The target is a SnoaL-like domain-containing protein from Gammaproteobacteria, and the binder is a nanobody. Both are numbered sequentially along the chains shown.

Target sequence: MDIEFAKNFSEEWIAAWNCHDIEQIISHYAAELEFTSPLIVARYADPDGTIYSREKLREYFLIGLTNNPALVFKLKQLLLGVNSLTLYYQNARGGETAECFEFNQNNKVIRSVSCYSF

Starting nanobody: EVQLVESGGGLVQAGGSLRLSCAASGSISRILASRWYRQAPGKQRELVASISRLGRIKYVDSVKGRFTISRDNAENTLYLQMNSLKPEDTAVYYCWDLRKGDSEKKYWGQGTQVTVSS

Folding the sequences together gives this model.
Amino acid sequence: MDIEFAKNFSEEWIAAWNCHDIEQIISHYAAELEFTSPLIVARYADPDGTIYSREKLREYFLIGLTNNPALVFKLKQLLLGVNSLTLYYQNARGGETAECFEFNQNNKVIRSVSCYSF
Amino acid sequence: EVQLVESGGGLVQAGGSLRLSCAASGSISRILASRWYRQAPGKQRELVASISRLGRIKYVDSVKGRFTISRDNAENTLYLQMNSLKPEDTAVYYCWDLRKGDSEKKYWGQGTQVTVSS
Repeated sequence: MDIEFAKNFSEEWIAAWNCHDIEQIISHYAAELEFTSPLIVARYADPDGTIYSREKLREYFLIGLTNNPALVFKLKQLLLGVNSLTLYYQNARGGETAECFEFNQNNKVIRSVSCYSF
Repeated sequence: EVQLVESGGGLVQAGGSLRLSCAASGSISRILASRWYRQAPGKQRELVASISRLGRIKYVDSVKGRFTISRDNAENTLYLQMNSLKPEDTAVYYCWDLRKGDSEKKYWGQGTQVTVSS
């Protein structure tokens, strides 16, 4: 994973969320992707827990922003993997999130997994 | 439009095996995910197994280790290999596709009966 890209992505992704800028947030993602979260399992009663398109992911993220107008993420650590990275950050729920991202050749997110402290 | 047709159901003794197939036809659009659901008499339809475009596979706990989902993209066919069948596996099995043409759309098959005798 290119370290300069990873640093720029982490800063831009966190800033986009902290500005509540849905268009900037979603611009990081491919048109078709796989985003998995325990919050999706809970919200939709779907044990697959996965969203498969950027259009549906935009809808999901927008609900999260609308329901959390004071949302602020605080990045704690950037971890690098093979064509992947993980952002470990203080979330808006009083805990931490580890958000894993995998990228395509155009540097867009094609797979993401959210893991939560409780 | 995409049409899904299941086959391979039938009557089998406990401990036996069956292989279900689901053939897709019509105006085939890009696959995002495929699933098998089942509905036992008097129960709600439940997820059995899923496979995503990126090859990510999930099973409900009650079938894990006994059932195998797979997909042949060249033949546009979804499979469910069912081994070590139990009477509680008795249900109508439905295939389900999530596909992206102009928009994201769900397609259901009409179902195939699986009956497991004790």

The modelled site is largely acidic. Glu32, Asp46 and Asp48 lie in loops, Glu34 in a strand and Glu55 in a helix. Among them sit Pro47, Tyr52 and Ser53, while Lys56 and Arg111 add positive charge. The starting nanobody met this surface with arginines at 30, 35, 53 and 56, Leu32 and Leu98 near Tyr52, and Glu104 near Lys56.

Everything said here about structure and binding was computed, and none of it was measured. Each step was compared with the reference, the best design so far, which at first was the starting nanobody.

## Step 1: Ser52Gln and Leu98Val

Ser52, in CDR2, hydrogen-bonded to the target's Glu34. Leu98, in CDR3, lay against the target's Tyr52. The edits lengthened the first side chain and trimmed the second.

Predicted affinity decreased sharply, and the reference was kept. The model gave no reliable placement for the pair, so new contacts cannot be described. Valine's smaller surface may have covered Tyr52 less well, though the two edits were not separated.

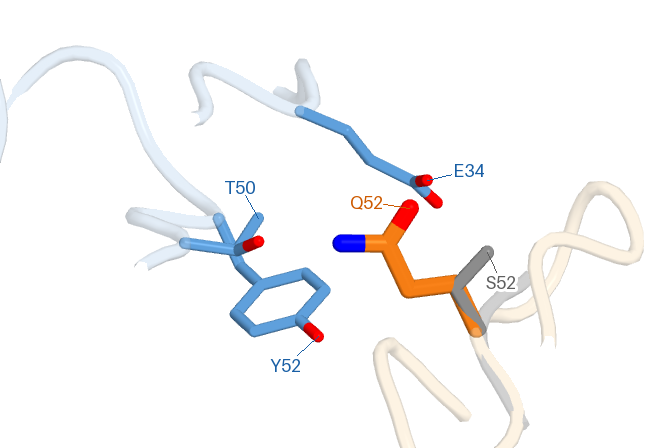
Ser52Gln beside the target's Glu34, Thr50 and Tyr52, with the old side chain in gray, the new one in orange and the target's residues in blue. In every panel, a dashed line is a polar contact in that particular model; the description keeps to bonds found in a majority of the models.

## Step 2: Leu32Phe and Arg53Ser

Leu32, in CDR1, rested on the target's Glu32 and Tyr52. Arg53, in CDR2, hydrogen-bonded to the target's Glu34 through its backbone. The edits put an aromatic ring at 32 and a small neutral side chain at 53.

A large decrease in predicted affinity followed, leaving the reference unchanged. The variant's interface could not be placed with confidence. Losing a positive charge near acidic residues is one plausible cause.

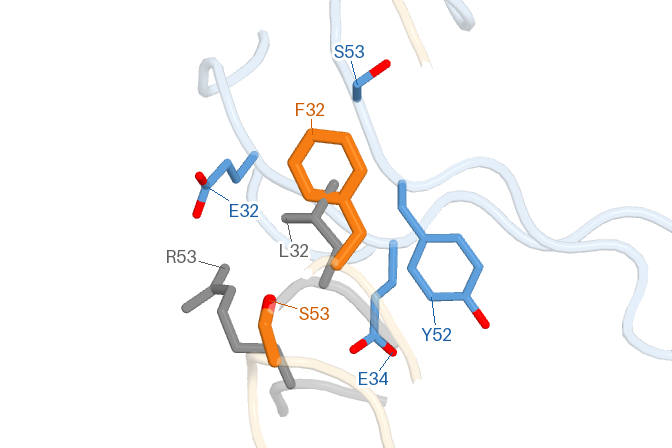
Leu32Phe and Arg53Ser, shown with the target's Glu32, Glu34, Tyr52 and Ser53.

## Step 3: Arg35Ser and Arg56Phe

Arg35, in CDR1, formed salt bridges with the target's Asp46 and Asp48. Arg56, in CDR2, lay against the target's Arg111 despite their like charges. Both edits removed a positive charge.

The reference stayed in place, as predicted affinity decreased by a wide margin. No trustworthy set of new contacts emerged. Serine cannot form Arg35's salt bridges, which probably contributed.

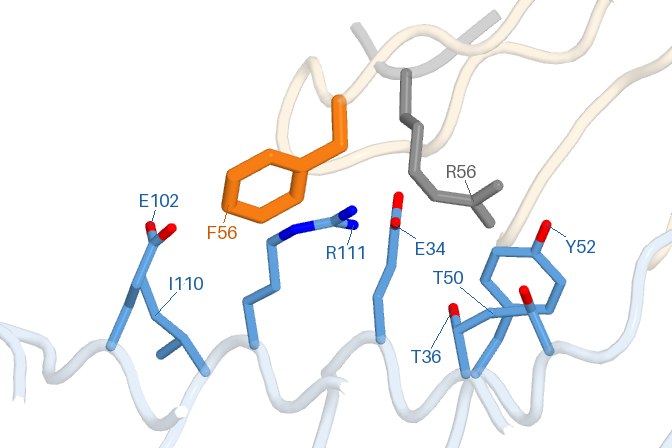
Arg56Phe, shown with target residues including Glu34, Thr36, Tyr52 and Arg111.

## Step 4: Ser52Thr and Arg56Ser

Ser52 again offered its hydrogen bond to the target's Glu34, and Arg56 its contact with Arg111. Threonine kept a hydroxyl at 52 and added a methyl group, while serine made 56 short and neutral.

Predicted affinity decreased, though less severely than in the earlier steps, and the reference carried on. The modelled pose was too uncertain to read contacts from. The lost charge at 56 may have mattered on this acidic surface.

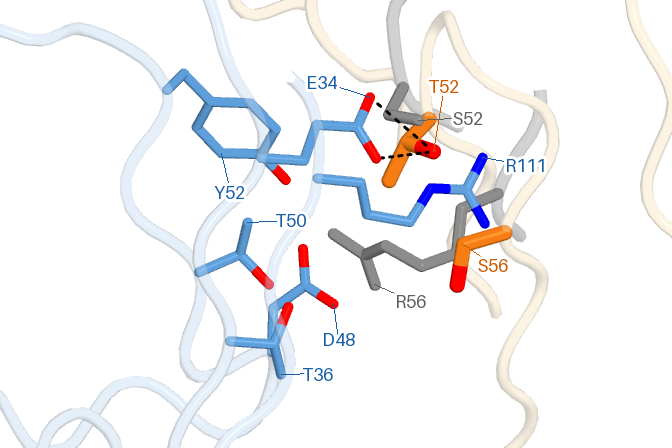
Ser52Thr and Arg56Ser, shown with target residues including Glu34, Asp48, Thr50 and Arg111.

## Step 5: Ser52Thr and Arg53Ser

These neighbouring CDR2 residues both reached the target's Glu34, Ser52 by a hydrogen bond and Arg53 through its backbone. Threonine at 52 was now paired with serine at 53.

The result was a large decrease in predicted affinity, so neither edit was adopted. Where the new side chains would sit remained unclear. As in step 2, the loss of positive charge at 53 is a reasonable suspect, but not an isolated one.

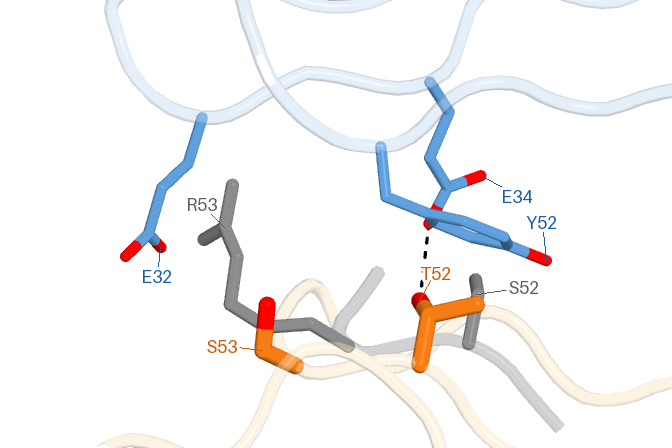
Ser52Thr and Arg53Ser, shown with the target's Glu32, Glu34 and Tyr52.

## Step 6: Ser50Ala and Glu104Asp

Ser50, in CDR2, made only slight contact with the target's Asp48. Glu104, in CDR3, hydrogen-bonded to the target's Ser53 and lay against Lys56. Alanine removed a hydroxyl, and aspartate kept the negative charge on a shorter side chain.

Predicted affinity fell far below that of the reference, which was retained. The model could not settle the variant's contacts. Aspartate's shorter reach may have weakened the link to Ser53 or Lys56.

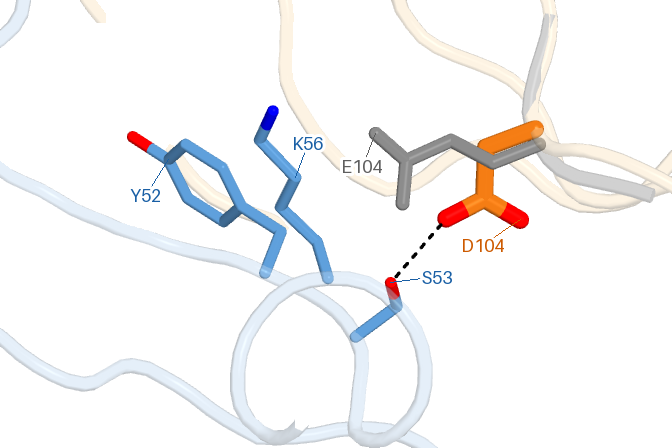
Glu104Asp, shown with the target's Tyr52, Ser53 and Lys56.

## Step 7: Arg53Lys and Leu54Tyr

Arg53 and Leu54 both hydrogen-bonded to the target's Glu34 through their backbones, and Leu54's side chain also rested on it. Lysine preserved the charge at 53, while tyrosine brought a larger, aromatic side chain to 54.

Again the decrease in predicted affinity was large, and the reference did not change. No dependable view of the new interface was available. Tyrosine's bulk may have been hard to accommodate beside Glu34.

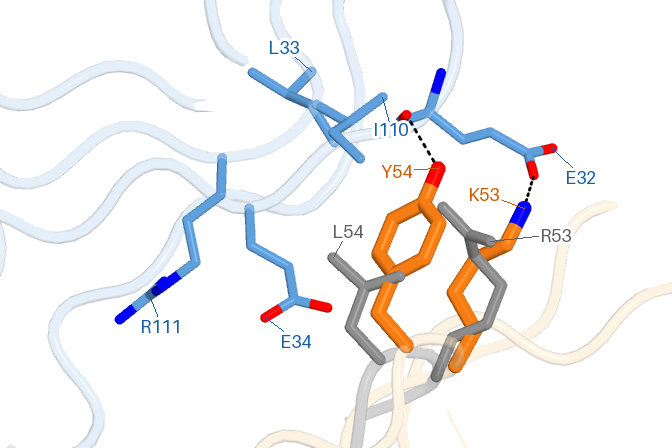
Arg53Lys and Leu54Tyr, shown with target residues including Glu32, Glu34 and Arg111.

## Step 8: Arg53Lys and Lys100Tyr

Arg53 still made its backbone hydrogen bond to the target's Glu34. Lys100, in CDR3, only grazed the target's Glu32. The edits placed lysine at 53 and an aromatic side chain at 100.

Predicted affinity increased, and both edits entered the reference. Lys53 kept the backbone bond and gained a salt bridge with the target's Glu32. Tyr100 lay against Glu32, Ser53 and Glu55, while the unchanged Leu54 also reached Arg111. The new salt bridge and broader aromatic contact plausibly helped together.

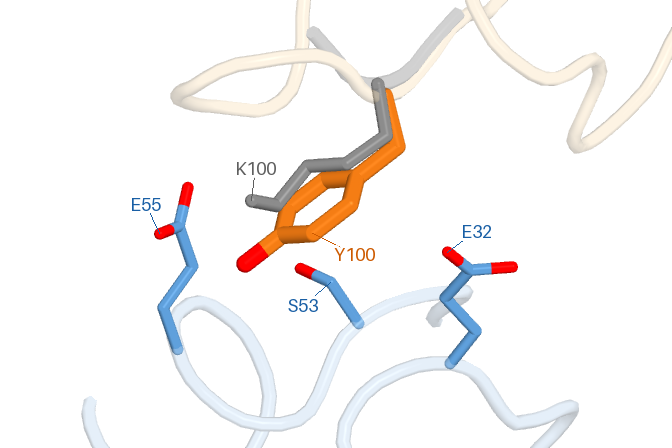
Lys100Tyr, shown with the target's Glu32, Ser53 and Glu55.

## Step 9: Arg30Val and Arg35Trp

Arg30, in CDR1, formed a salt bridge with the target's Glu32 and rested on it. Arg35 did the same with Asp48 and also bridged Asp46. Both edits exchanged a charged side chain for an uncharged one.

The model predicted a large decrease in affinity, and the step 8 design remained the reference. It gave no firm placement for Val30 or Trp35. Neither can form a salt bridge, a likely handicap opposite these acids.

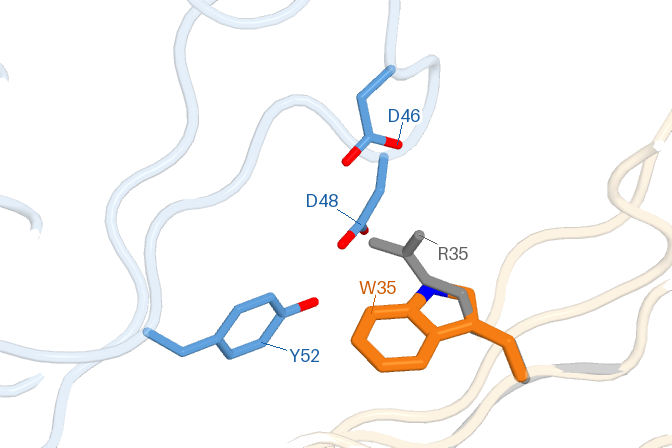
Arg35Trp, shown with the target's Asp46, Asp48 and Tyr52.

## Step 10: Arg35Gly and Tyr100Val

Arg35 held its salt bridges to the target's Asp46 and Asp48, and Tyr100 covered parts of Glu32, Ser53 and Glu55. Glycine removed the first side chain entirely, and valine replaced the second with a small aliphatic one.

With these edits, predicted affinity decreased greatly, so the reference held. The new contacts could not be resolved. Loss of Arg35's charge is the plainest likely reason, although valine's share is unknown.

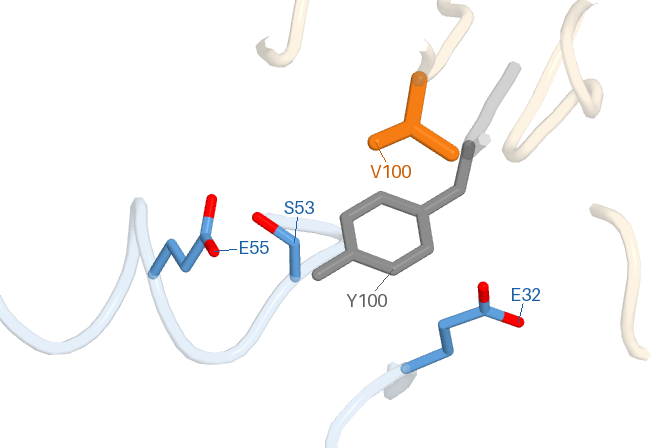
Tyr100Val, shown with the target's Glu32, Ser53 and Glu55.

## Step 11: Arg30Leu and Leu32Ile

Arg30 formed its salt bridge with the target's Glu32, and Leu32 touched both Glu32 and Tyr52. Leucine removed the charge at 30, while isoleucine changed the shape but not the size of the side chain at 32.

Predicted affinity was much decreased, and the edits were dropped. The pose was left unresolved. The missing positive charge opposite Glu32 probably hurt.

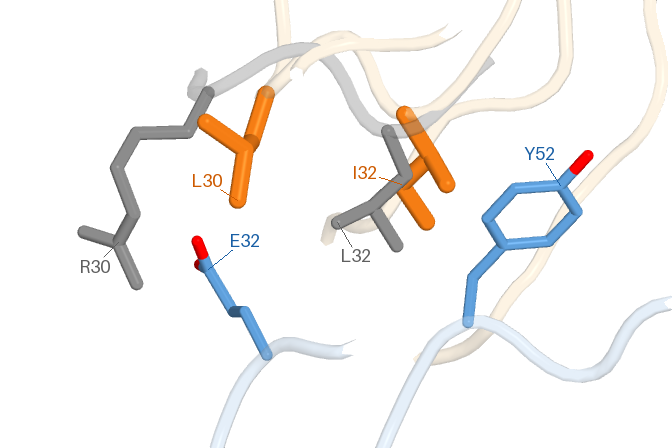
Arg30Leu and Leu32Ile, shown with the target's Glu32 and Tyr52.

## Step 12: Arg56Tyr and Leu98Ala

In the reference, Arg56 formed a salt bridge with the target's Glu34 and lay against Arg111. Leu98 rested on Tyr52. The edits introduced a neutral aromatic at 56 and a much smaller side chain at 98.

The outcome was a large decrease in predicted affinity, with no change of reference. Tyr56 held no lasting target contact, although Ala98 still touched Tyr52. The binder shifted: Arg35 lost its bridge to Asp46, and Ser52 and Lys53 lost their hydrogen bonds to Glu34. New contacts from Arg35 to Tyr52, Lys53 to Glu32 and Trp96 to Asp48 apparently did not compensate.

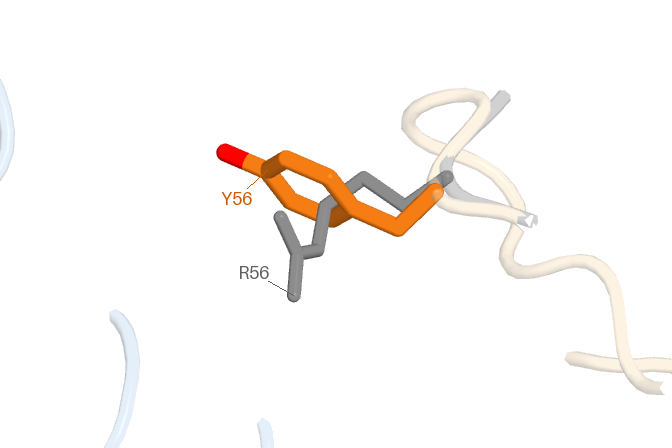
Arg56Tyr, in a view where no target residue lies close enough to be drawn.

## Step 13: Arg30Asn and Arg56Lys

Arg30 bridged the target's Glu32, and Arg56 bridged Glu34 while touching Arg111. Asparagine made 30 polar but neutral, whereas lysine kept the charge at 56.

Predicted affinity decreased, a plain loss rather than a large one, and the reference stood. Asn30 hydrogen-bonded to Glu32, and Lys56 to Thr36 and Thr50. These bonds may not have made up for the two lost salt bridges.

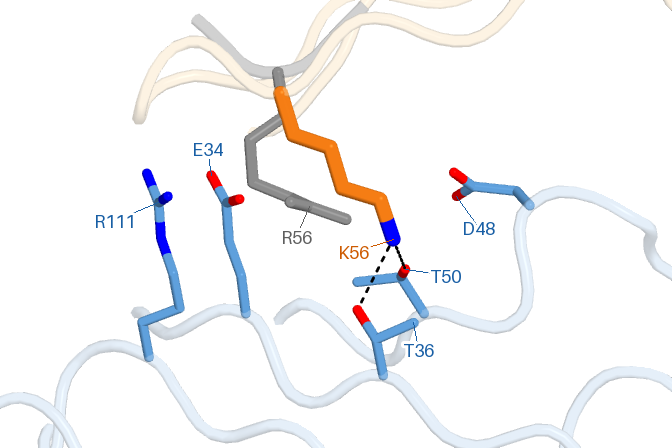
Arg56Lys, shown with the target's Glu34, Thr36, Asp48, Thr50 and Arg111.

## Step 14: Tyr100Phe and Ser103Pro

Tyr100 lay against the target's Glu32, Ser53 and Glu55, and Ser103, also in CDR3, barely met Glu55. Phenylalanine removed only the ring's hydroxyl, while proline brought a more rigid backbone.

A steep decrease in predicted affinity left the reference as it was. No secure arrangement was found for the edited loop. Proline's rigidity may have disturbed CDR3, but the contacts do not establish this.

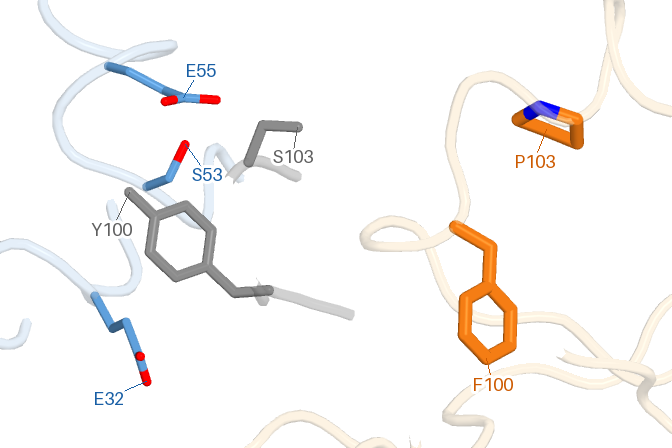
Tyr100Phe and Ser103Pro, shown with the target's Glu32, Ser53 and Glu55.

## Step 15: Leu32Ile and Tyr100Phe

Leu32 touched the target's Glu32 and Tyr52, and Tyr100 covered Glu32, Ser53 and Glu55. Both replacements were close in size to the originals.

Even so, predicted affinity decreased strongly, and the reference was unaltered. The model offered no clear interface for the variant. The earlier contacts do not explain so large an effect from such modest changes.

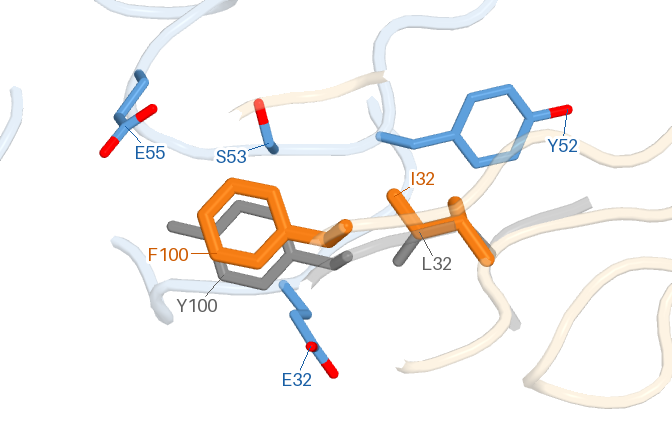
Leu32Ile and Tyr100Phe, shown with the target's Glu32, Tyr52, Ser53 and Glu55.

## Step 16: Tyr100Leu and Ser103Thr

Tyr100 had its broad contact with the target's Glu32, Ser53 and Glu55, and Ser103 its slight one with Glu55. Leucine replaced the ring with a smaller aliphatic side chain, and threonine added a methyl group at 103.

Predicted affinity increased, making this design the reference. Leu100 now touched only Glu32, Thr103 still met Glu55 lightly, and the unchanged Lys58 no longer rested on Pro47. The gain is not explained by these contacts, which became fewer.

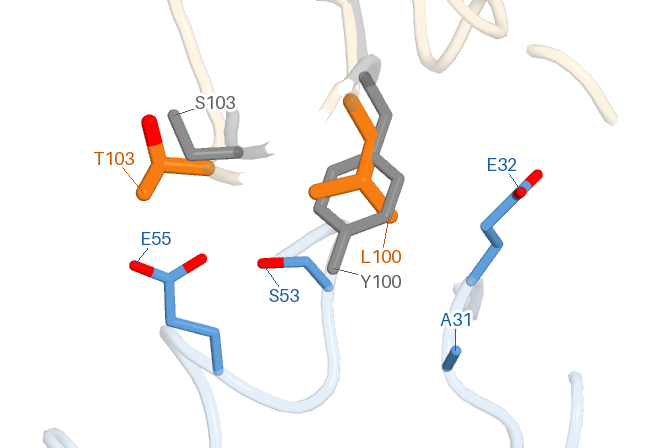
Tyr100Leu and Ser103Thr, shown with the target's Ala31, Glu32, Ser53 and Glu55.

## Step 17: Leu54Val and Leu98Phe

Leu54 rested on the target's Glu34 and Arg111, with a backbone hydrogen bond to Glu34. Leu98 lay against Tyr52. The edits made one hydrophobic side chain smaller and the other larger and aromatic.

Predicted affinity decreased markedly, and the step 16 design stayed the reference. Its altered contacts could not be assigned. Both sites may be sensitive to side-chain size, but the pair leaves their shares unknown.

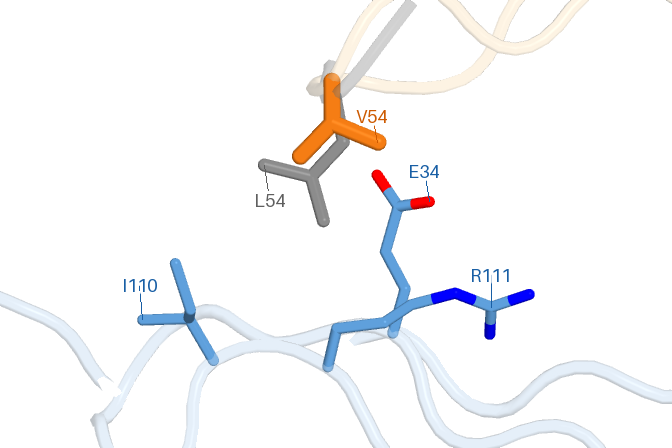
Leu54Val, shown with the target's Glu34, Ile110 and Arg111.

## Step 18: Ile31Asn and Glu104Trp

Ile31, in CDR1, had a marginal contact with the target's Glu32. Glu104 hydrogen-bonded to Ser53 and lay against Lys56. Asparagine made 31 polar, and tryptophan replaced a negative charge with a large aromatic ring.

The decrease in predicted affinity was large, so the reference persisted. Nothing firm could be said about the new pose. Tryptophan cannot offer a negative charge to Lys56, which may be part of the reason.

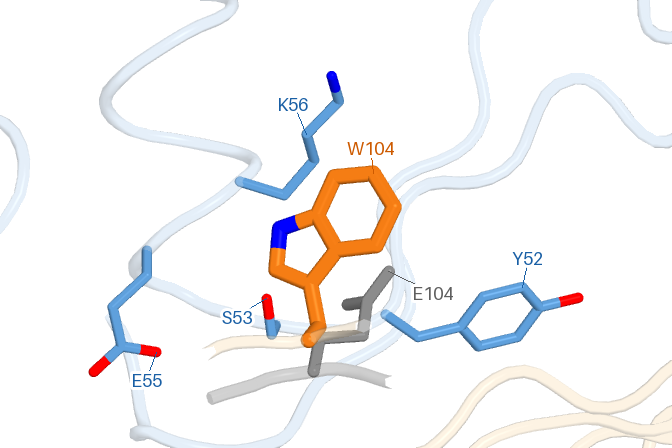
Glu104Trp, shown with the target's Tyr52, Ser53, Glu55 and Lys56.

## Step 19: Lys58Tyr and Leu100Tyr

Lys58, in CDR2, formed a salt bridge with the target's Asp48, and Leu100 touched Glu32. The edits put tyrosine at both positions, this time with Thr103 present.

Predicted affinity increased, and both edits were carried into the reference. Tyr58 gave up the salt bridge but lay against Pro47. Tyr100 touched Glu32 and hydrogen-bonded to Glu55. Among unchanged residues, Arg35 rested on Asp48, Leu47 on Pro47 and Ser52 on Tyr52. Tyrosine's mix of aromatic surface and polarity plausibly suited both places.

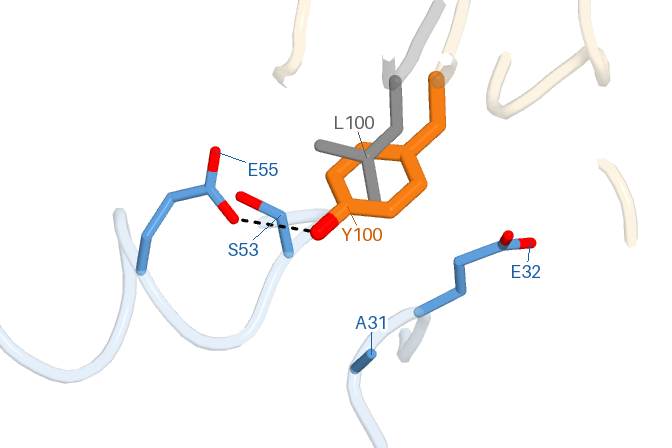
Leu100Tyr, shown with the target's Ala31, Glu32, Ser53 and Glu55.

## The final design

The step 19 design was the best overall, with a large predicted gain in affinity over the starting nanobody. It carried Arg53Lys, Lys58Tyr, Lys100Tyr and Ser103Thr. Confidence in its modelled interface was moderate.

Final nanobody: EVQLVESGGGLVQAGGSLRLSCAASGSISRILASRWYRQAPGKQRELVASISKLGRIYYVDSVKGRFTISRDNAENTLYLQMNSLKPEDTAVYYCWDLRYGDTEKKYWGQGTQVTVSS

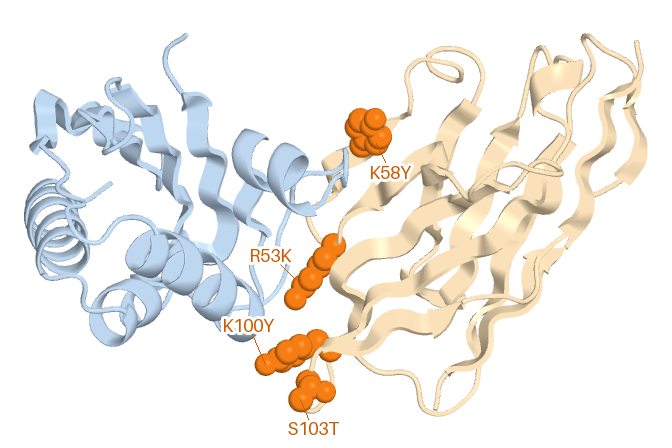
The whole final complex, with the target in pale blue, the binder in pale orange and the side chains that differ from the start as orange spheres.

## What this target wants from a binder

The predictions favored positive charge facing the acidic patch. Arg30 met Glu32, Arg35 met Asp46 and Asp48, and Arg56 met Glu34. Every replacement tried at these positions came with a predicted loss, including lysine at 56, though always alongside another edit. Position 53 favored lysine in one pairing, while serine there twice accompanied large losses.

Around Tyr52, the predictions favored keeping leucine at 32 and 98. Leu54, against Glu34 and Arg111, also seemed best left alone, as did Ser52, with its hydrogen bond to Glu34. Glu104 suited the edge near Ser53 and Lys56, where neither a shorter acid nor tryptophan did well in its pair.

Tyrosine was favored at 58, against Pro47, and at 100, near Glu32 and Glu55. Position 100 needs caution: leucine also appeared in an improved design, while phenylalanine and valine appeared only in weaker ones, always with a partner edit. Threonine at 103 came with a gain and proline with a loss, neither tested alone.

The predictions therefore advise against removing the arginines that face acids, resizing the leucines around Tyr52 and Glu34, or assuming that more contacts always mean stronger binding.